# Editing a minibinder against a RidA family protein

The target is a RidA family protein from Pseudomonadota.

Target sequence: MSTRRSFHLRPEAEKAFGYAQAVRQGDQLHIAGSLSVDEAFQPLYPGQMAAQLREVYATLGRTLEAFDAGFANVVSERIYVTDMDAFLAANSVRLEIYPASGLPATTAVEVRRLAFVECMVEVELVALL

Starting binder: MRLGRVTKAYRDPNNPDLLVVPIFERKDENGEVVHPKGYYQLVRVPFDPEKVGKRLRVTYVSASGRRYRAEAEVEQ

Predicted starting complex, target first:
């Protein structure tokens, strides 16, 4: 019988907004969209897409690590940005993080706004454990 | 890349007294790789201008409390 396990990176804020940072069901790990924020859930690096990408992927990395997983386990990736040109110019940040033999199925779209106006990128993942 | 690699560390754009070190491989204190596949973390250490263009060894503690190390080349 598969088990369901929730993981909270910032438990108070996540419970107040009604989500978990990640949920594992069976072999699938579903990771909520992560933004460039500090431990107190405040935006980091306004206007700086590459720095925001690094913070987002560091958060995703900590989430994966909580399940003894890494970016090689990622099978699906959705990227939401407010400035597509800035994102494409900074895409090398992502390319350095994923193993070349383990690239995920990725979609990137431009959106009008994210939950914080200072945030330019949000990334959600599905990993297979 | 399965081999240990020297990452490029850069000054924190919001705090020039800090150096940001991206970590792509988790190594224990003996230098052995002990990561899940595709590791990534950022650590921050004091910036030392005498180290610009040189290699720096960083020791850090993960969320689980275990000690790890990394090597970086300090960018200018």
């Amino acid at each position: 019988m598969s088990t369901r396990r929730s993981f909270h990176l910032r438990p108070e804020a996540e419970k107040a907004f009604g989500y978990a940072q990640a949920v594992r069901q069976g072999d699938q790990l579903h990771i909520a969209g992560s933004l460039s924020v500090d431990e107190a859930f405040q935006p980091l690096y306004p206007g700086q897409m590459a720095a925001q990408l690094r913070e987002v992927y560091a958060t995703l990395g900590r989430t994966l690590e909580a399940f003894d997983a890494g970016f090689a386990n990622v099978v699906s990736e959705r990227i939401y940005v407010t400035d597509m040109d800035a994102f494409l110019a900074a895409n090398s940040v992502r390319l350095e993080i994923y193993p070349a033999s383990g690239l995920p199925a990725t979609t990137a779209v431009e959106v009008r706004r994210l939950a914080f106006v200072e945030c330019m990128v949000e990334v959600e993942l599905v990993a297979l454990l | 890349m399965r081999l240990g690699r020297v990452t490029k560390a850069y000054r924190d754009p919001n705090n020039p007294d800090l150096l940001v070190v991206p970590i792509f491989e988790r190594k224990d204190e003996n230098g052995e790789v002990v990561h899940p596949k595709g590791y990534y973390q950022l650590v921050r250490v004091p910036f030392d201008p005498e180290k610009v263009g040189k290699r720096l060894r960083v020791t850090y503690v993960s969320a689980s409390g275990r000690r790890y190390r990394a090597e970086a080349e300090v960018e200018q």

All structures and binding effects here are computed predictions, not laboratory measurements.

## Step 1

The binder changes N to Q at position 14 and Q to F at position 41. Loop residue N14 rests against target Y45 and hydrogen-bonds to Q48, while strand residue Q41 grazes target E65.

For this pair, the model expects binding to rise, and it becomes the baseline. Q14 meets target L44 and Y45, hydrogen-bonding to the Y45 backbone, and F41 lies against target R62 and E65. Binder S64 and R66 gain polar contacts with target E65 and D68, respectively. The amide's longer reach, the ring's broad surface, or both may help.

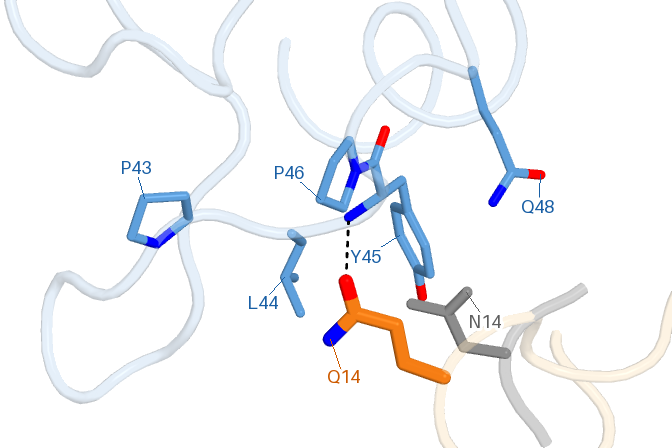
N to Q at position 14, old side chain gray and new orange, with target L44, Y45 and Q48 in blue. These views use one predicted model apiece and draw its polar contacts as dashes; the description keeps to bonds found in a majority of the models.

## Step 2

Three strand residues change: F to M at position 41, R to V at 44 and Y to W at 68. F41 covers target R62 and E65, R44 bonds to target Y45 and E55, and Y68 hydrogen-bonds to target E65.

The predicted outcome is a large loss of affinity. No reliable binding arrangement emerges. Valine cannot replace the arginine's salt bridge to target E55, though any of the edits could contribute.

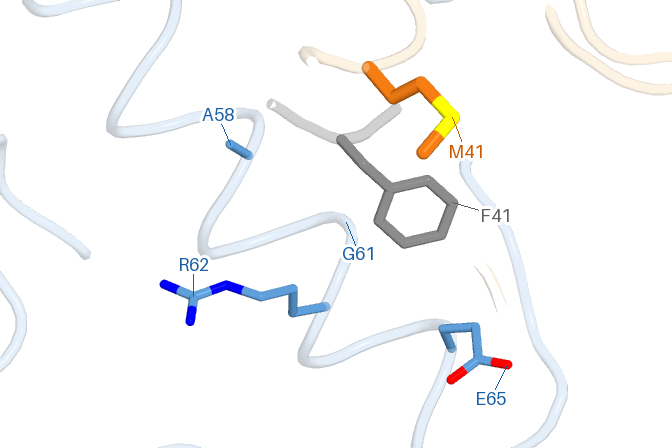
F to M at position 41, overlaid on the baseline pose near target R62 and E65.

## Step 3

The loop edits are D to E at position 12, G to L at 38 and Y to M at 39. D12 hydrogen-bonds to target Y45, G38 pairs backbones with target F71, and Y39 only brushes that residue.

Their predicted effect on binding is about neutral, and the baseline stays. E12 and L38 preserve the hydrogen bonds, L38 adds packing with target F71, A72 and P99, and M39 reaches target E65. The extra contact brings no evident benefit.

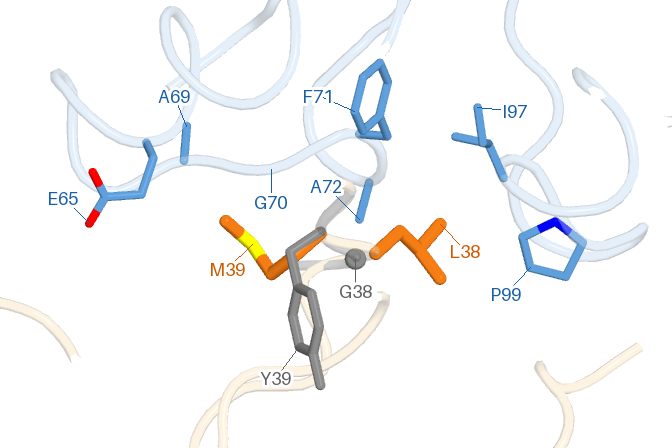
G to L at position 38 and Y to M at 39, with target E65, F71, A72 and P99.

## Step 4

This step changes Y to F at position 39 and L to D at 42. Y39 skims target F71, while strand residue L42 sits against R54, E55 and A58 on a target helix.

Under these edits, predicted affinity goes down sharply. F39 touches target E65, which binder F41 releases. D42 forms a salt bridge with target R62 but lies near the negative E55. Repulsion and lost nonpolar packing probably outweigh the new bridge.

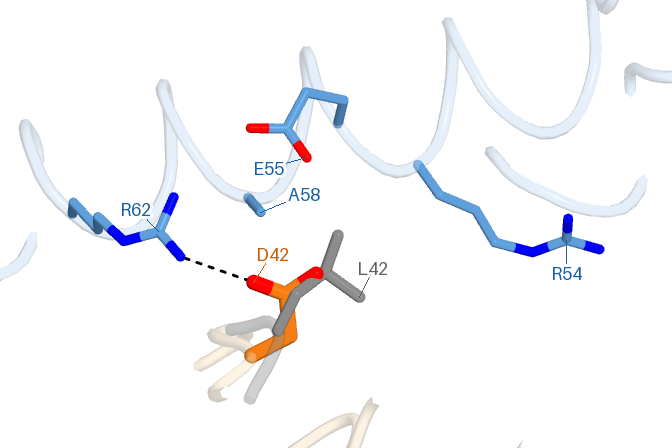
L to D at position 42, with target R54, E55, A58 and R62.

## Step 5

The edits are P to V at position 13, Y to W at 40 and R to Y at 66. P13 touches target Y45 and Q48. Loop residue Y40 nestles among target R54, Y57, A58, F71 and I97, and strand residue R66 pairs with target E65 and D68.

Modelled affinity is greatly diminished versus the baseline, and the binder's placement becomes uncertain. Tryptophan may be too bulky for the tyrosine's site, and position 66 loses a complementary charge, but neither cause is isolated.

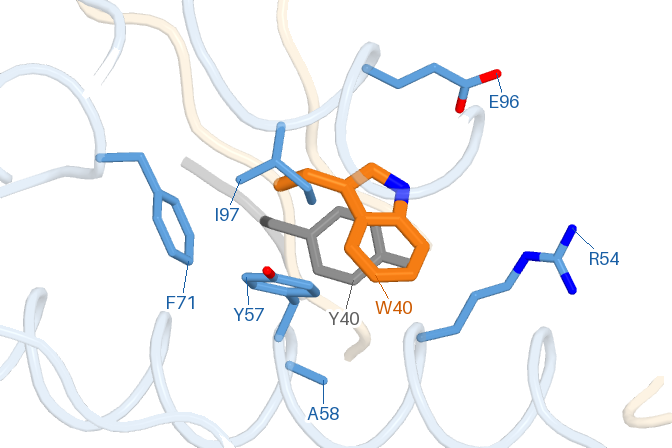
Y to W at position 40, with target Y57, A58, F71 and I97.

## Step 6

The binder changes S to A at position 64 and R to P at 66. Loop residue S64 hydrogen-bonds to target E65, and R66 forms salt bridges with target E65 and D68.

For these edits, the model expects binding to fall steeply, and it finds no dependable pose. Neither new side chain can bond to the target's acids, and proline may also distort the binder strand.

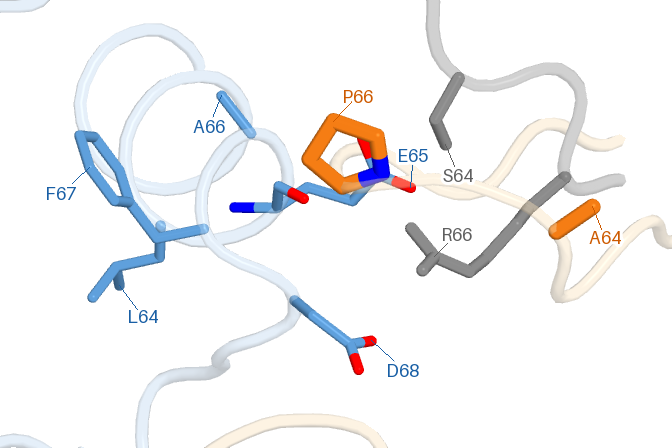
S to A at position 64 and R to P at 66, overlaid on the baseline pose near target E65 and D68.

## Step 7

The edits are F to Y at positions 24 and 41, and R to A at 44. Loop residue F24 grazes target E96, F41 lies on target R62 and E65, and R44 links target Y45 and E55.

A large loss of affinity is the predicted outcome, with no trustworthy contacts to inspect. As in step 2, losing R44 is a plausible cause, but both steps also replace F41.

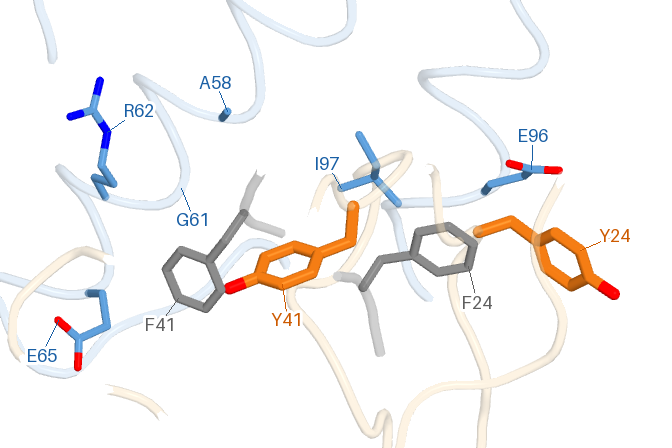
F to Y at positions 24 and 41, overlaid on the baseline pose near target R62, E65 and E96.

## Step 8

This step changes D to S at position 12, V to I at 33 and R to L at 66. D12 bonds to target Y45, loop residue V33 has no lasting target contact, and R66 pairs with target E65 and D68.

The combination is predicted to be unfavorable for binding. The binder docks differently, with L66 against target E96 and neither S12 nor I33 engaged. The lost polar contacts may have helped set the earlier orientation.

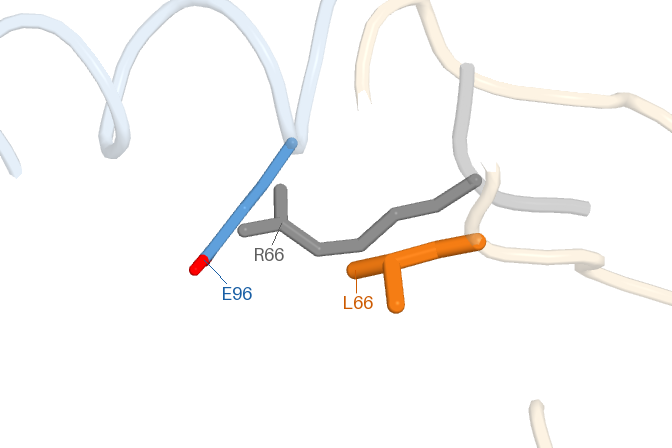
R to L at position 66 near target E96, with the old binder laid onto the new pose.

## Step 9

The edits are G to S at position 38 and Y to W at 68. G38 bonds to the target F71 backbone, and Y68 both packs against and hydrogen-bonds to target E65.

Under this pair, computed affinity goes down sharply, and the pose is unresolved. Position 38 accepts leucine in step 3, whereas W68 also appears in the large loss of step 2. Suspicion therefore leans toward tryptophan, which is larger and lacks the tyrosine hydroxyl.

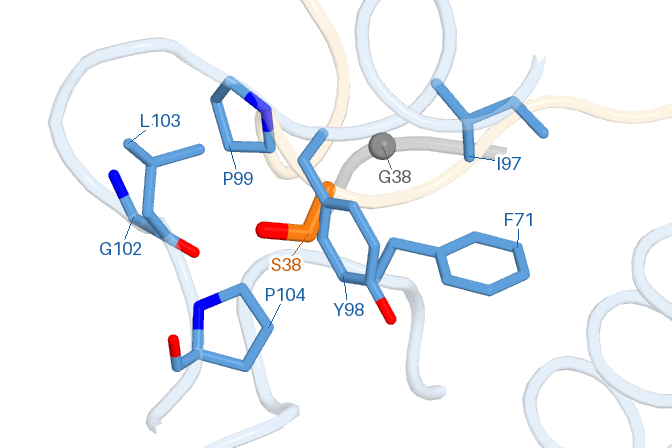
G to S at position 38, overlaid on the baseline pose near target F71, I97 and P99.

## Step 10

Three loop residues change: Q to D at position 14, F to L at 24 and K to I at 27. Q14 contacts target L44 and Y45, F24 lightly meets target E96, and K27 has no stable target partner.

Expected affinity is far below the baseline's, and the model cannot place the binder with confidence. An aspartate side chain cannot donate a hydrogen bond as glutamine can, which may matter, but the cause remains open.

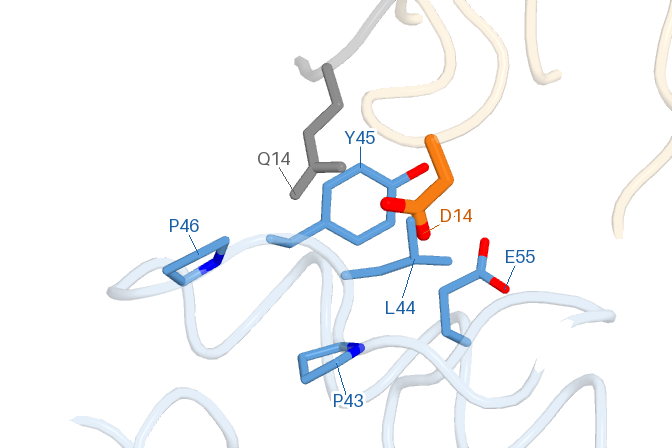
Q to D at position 14, overlaid on the baseline pose near target L44, Y45 and E55.

## Step 11

The edits are G to T at position 31, E to Q at 32 and S to N at 64. Of these loop residues, only S64 consistently reaches the target, hydrogen-bonding to E65.

For this set, the model expects binding to hold roughly level, and the baseline stays. N64 bonds to both the side chain and backbone of target E65, while T31 and Q32 remain unengaged. One neutral polar residue seems to stand in for another.

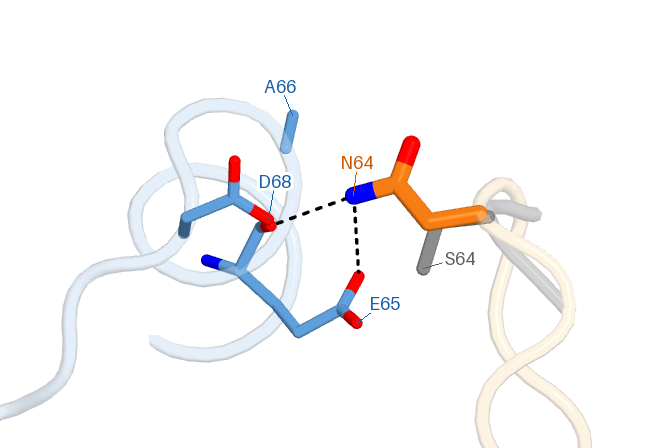
S to N at position 64, with target E65, A66 and D68.

## Step 12

The binder changes M to Q at position 1 and S to R at 64. M1 makes no persistent target contact, and S64 hydrogen-bonds to target E65.

The predicted outcome is a gain of affinity, and both edits enter the baseline. R64 lies along target E65, A66 and D68, forming salt bridges with both acids. Binder Y60 and S62 gain packing against target R62 and E65, respectively. Since Q1 stays unengaged, the long, positive arginine is the likelier contributor, though it is not tested alone.

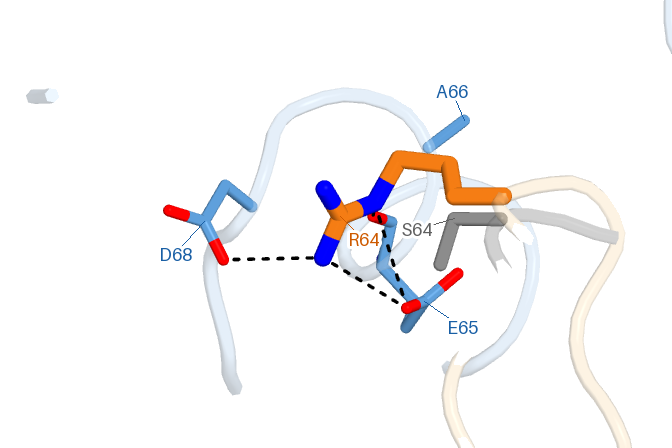
S to R at position 64, with target E65, A66 and D68.

## Step 13

The edits are Y to F at position 39, F to Y at 41 and R to K at 64. Y39 grazes target F71, F41 covers target G61, R62 and E65, and R64 bridges target E65 and D68.

These swaps are modelled as unfavorable for binding. F39 remains marginal, Y41 retains only target R62, and K64 keeps the salt bridge to target D68 but not E65. Binder K37 also loses its bridge to target D68. Thinner packing and weaker charge pairing probably both matter.

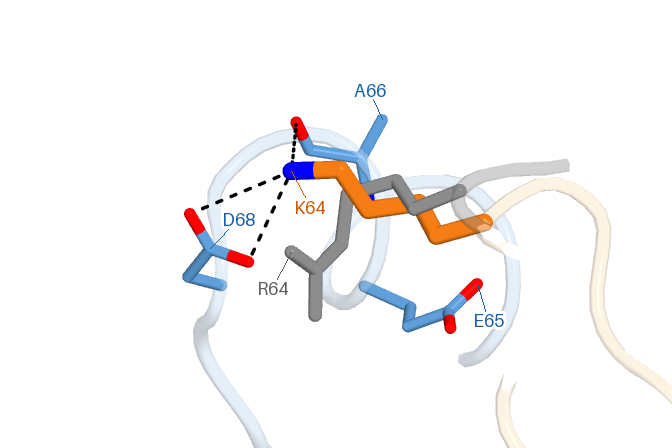
R to K at position 64, with target E65, A66 and D68.

## Step 14

This step changes R to N at position 5 and S to H at 62. Loop residue R5 hydrogen-bonds to the target E96 backbone, and strand residue S62 to target E65.

Under these edits, predicted affinity drops a long way. N5 loses contact, and H62 touches target E65 without the hydrogen bond. Binder R64 loses its salt bridge to that acid as binder R66 gains one. Asparagine may be too short, and histidine may crowd its neighbors.

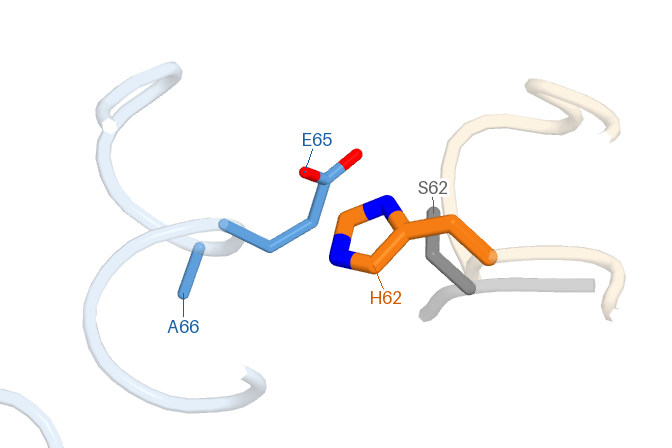
S to H at position 62, with target E65 and A66.

## Step 15

The edits are P to A at position 13 and Q to R at 14. Both old residues rest against target Y45, and Q14 also bonds to its backbone and touches target L44.

Predicted affinity is diminished versus the baseline. A13 still meets target Y45. R14 keeps target L44 and forms a salt bridge with target D38 but leaves Y45, against which binder D12 also stops packing. The new bridge apparently cannot offset a looser hold on that tyrosine.

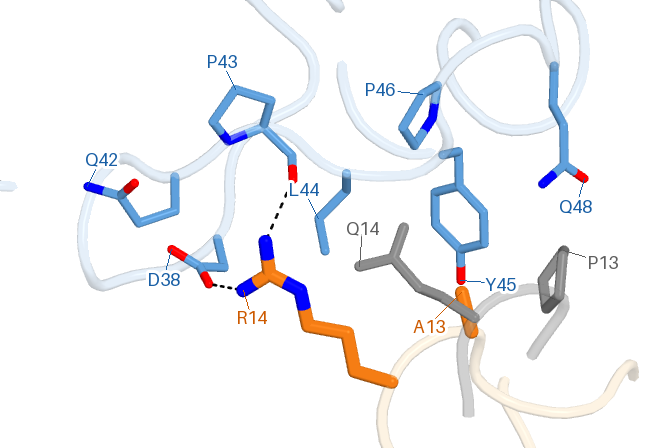
P to A at position 13 and Q to R at 14, with target D38, L44 and Y45.

## Step 16

The edits are E to R at position 32, G to N at 38 and V to T at 61. G38 pairs backbones with target F71, while E32 and strand residue V61 have no regular target contact.

For this set, the model expects binding to rise, and it becomes the baseline. N38 keeps the backbone pairing, packs against target F71 and P99, and hydrogen-bonds to the target I97 backbone. R32 and T61 stay unengaged, and Q14 releases target L44. Leucine in step 3 offers similar packing without a gain, so the new hydrogen bond may be the difference, although the accompanying edits could contribute.

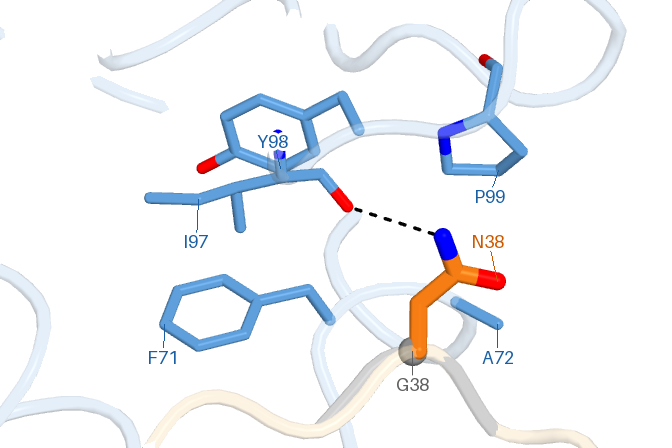
G to N at position 38, with target F71, I97 and P99.

## What the predictions favor

The best design comes from step 16, includes the edits of steps 1 and 12, and is predicted to bind far better than the start.

Final binder: QRLGRVTKAYRDPQNPDLLVVPIFERKDENGRVVHPKNYYFLVRVPFDPEKVGKRLRVTYTSARGRRYRAEAEVEQ

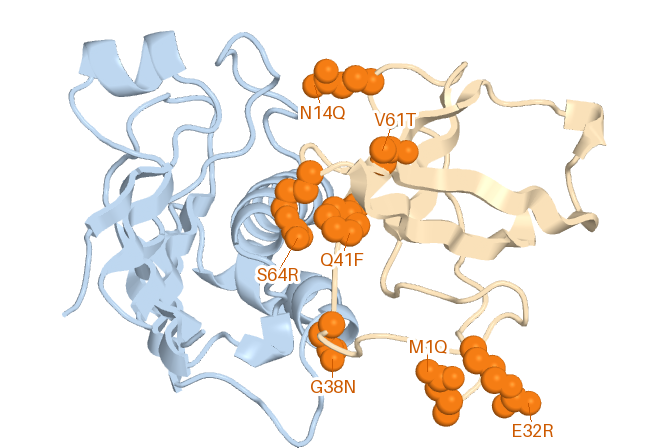
The final complex, with the target pale blue, the binder pale orange and side chains that differ from the start as orange spheres.

At target E65 and D68, the predictions favor positive charges and hydrogen-bond donors: binder K37, R64 and R66, supported by a small S62 and by Y68. Along the target's helical face, they favor aromatic and nonpolar packing from binder Y40, F41 and L42. Target Y45 is held by binder D12, P13, Q14 and R44, with that arginine also pairing with target E55. Binder N38 and R5 suit the target backbone at I97 and E96, where polar groups can form hydrogen bonds.

The predictions argue against an acid at binder position 42, larger rings at 40 or 68, histidine at 62, charged replacements for Q14, and giving up F41 or the arginines at 5, 44, 64 and 66. Each warning is an inference from combined edits. Overall, they favor adding complementary contacts while preserving the existing hold on target Y45, E65 and D68.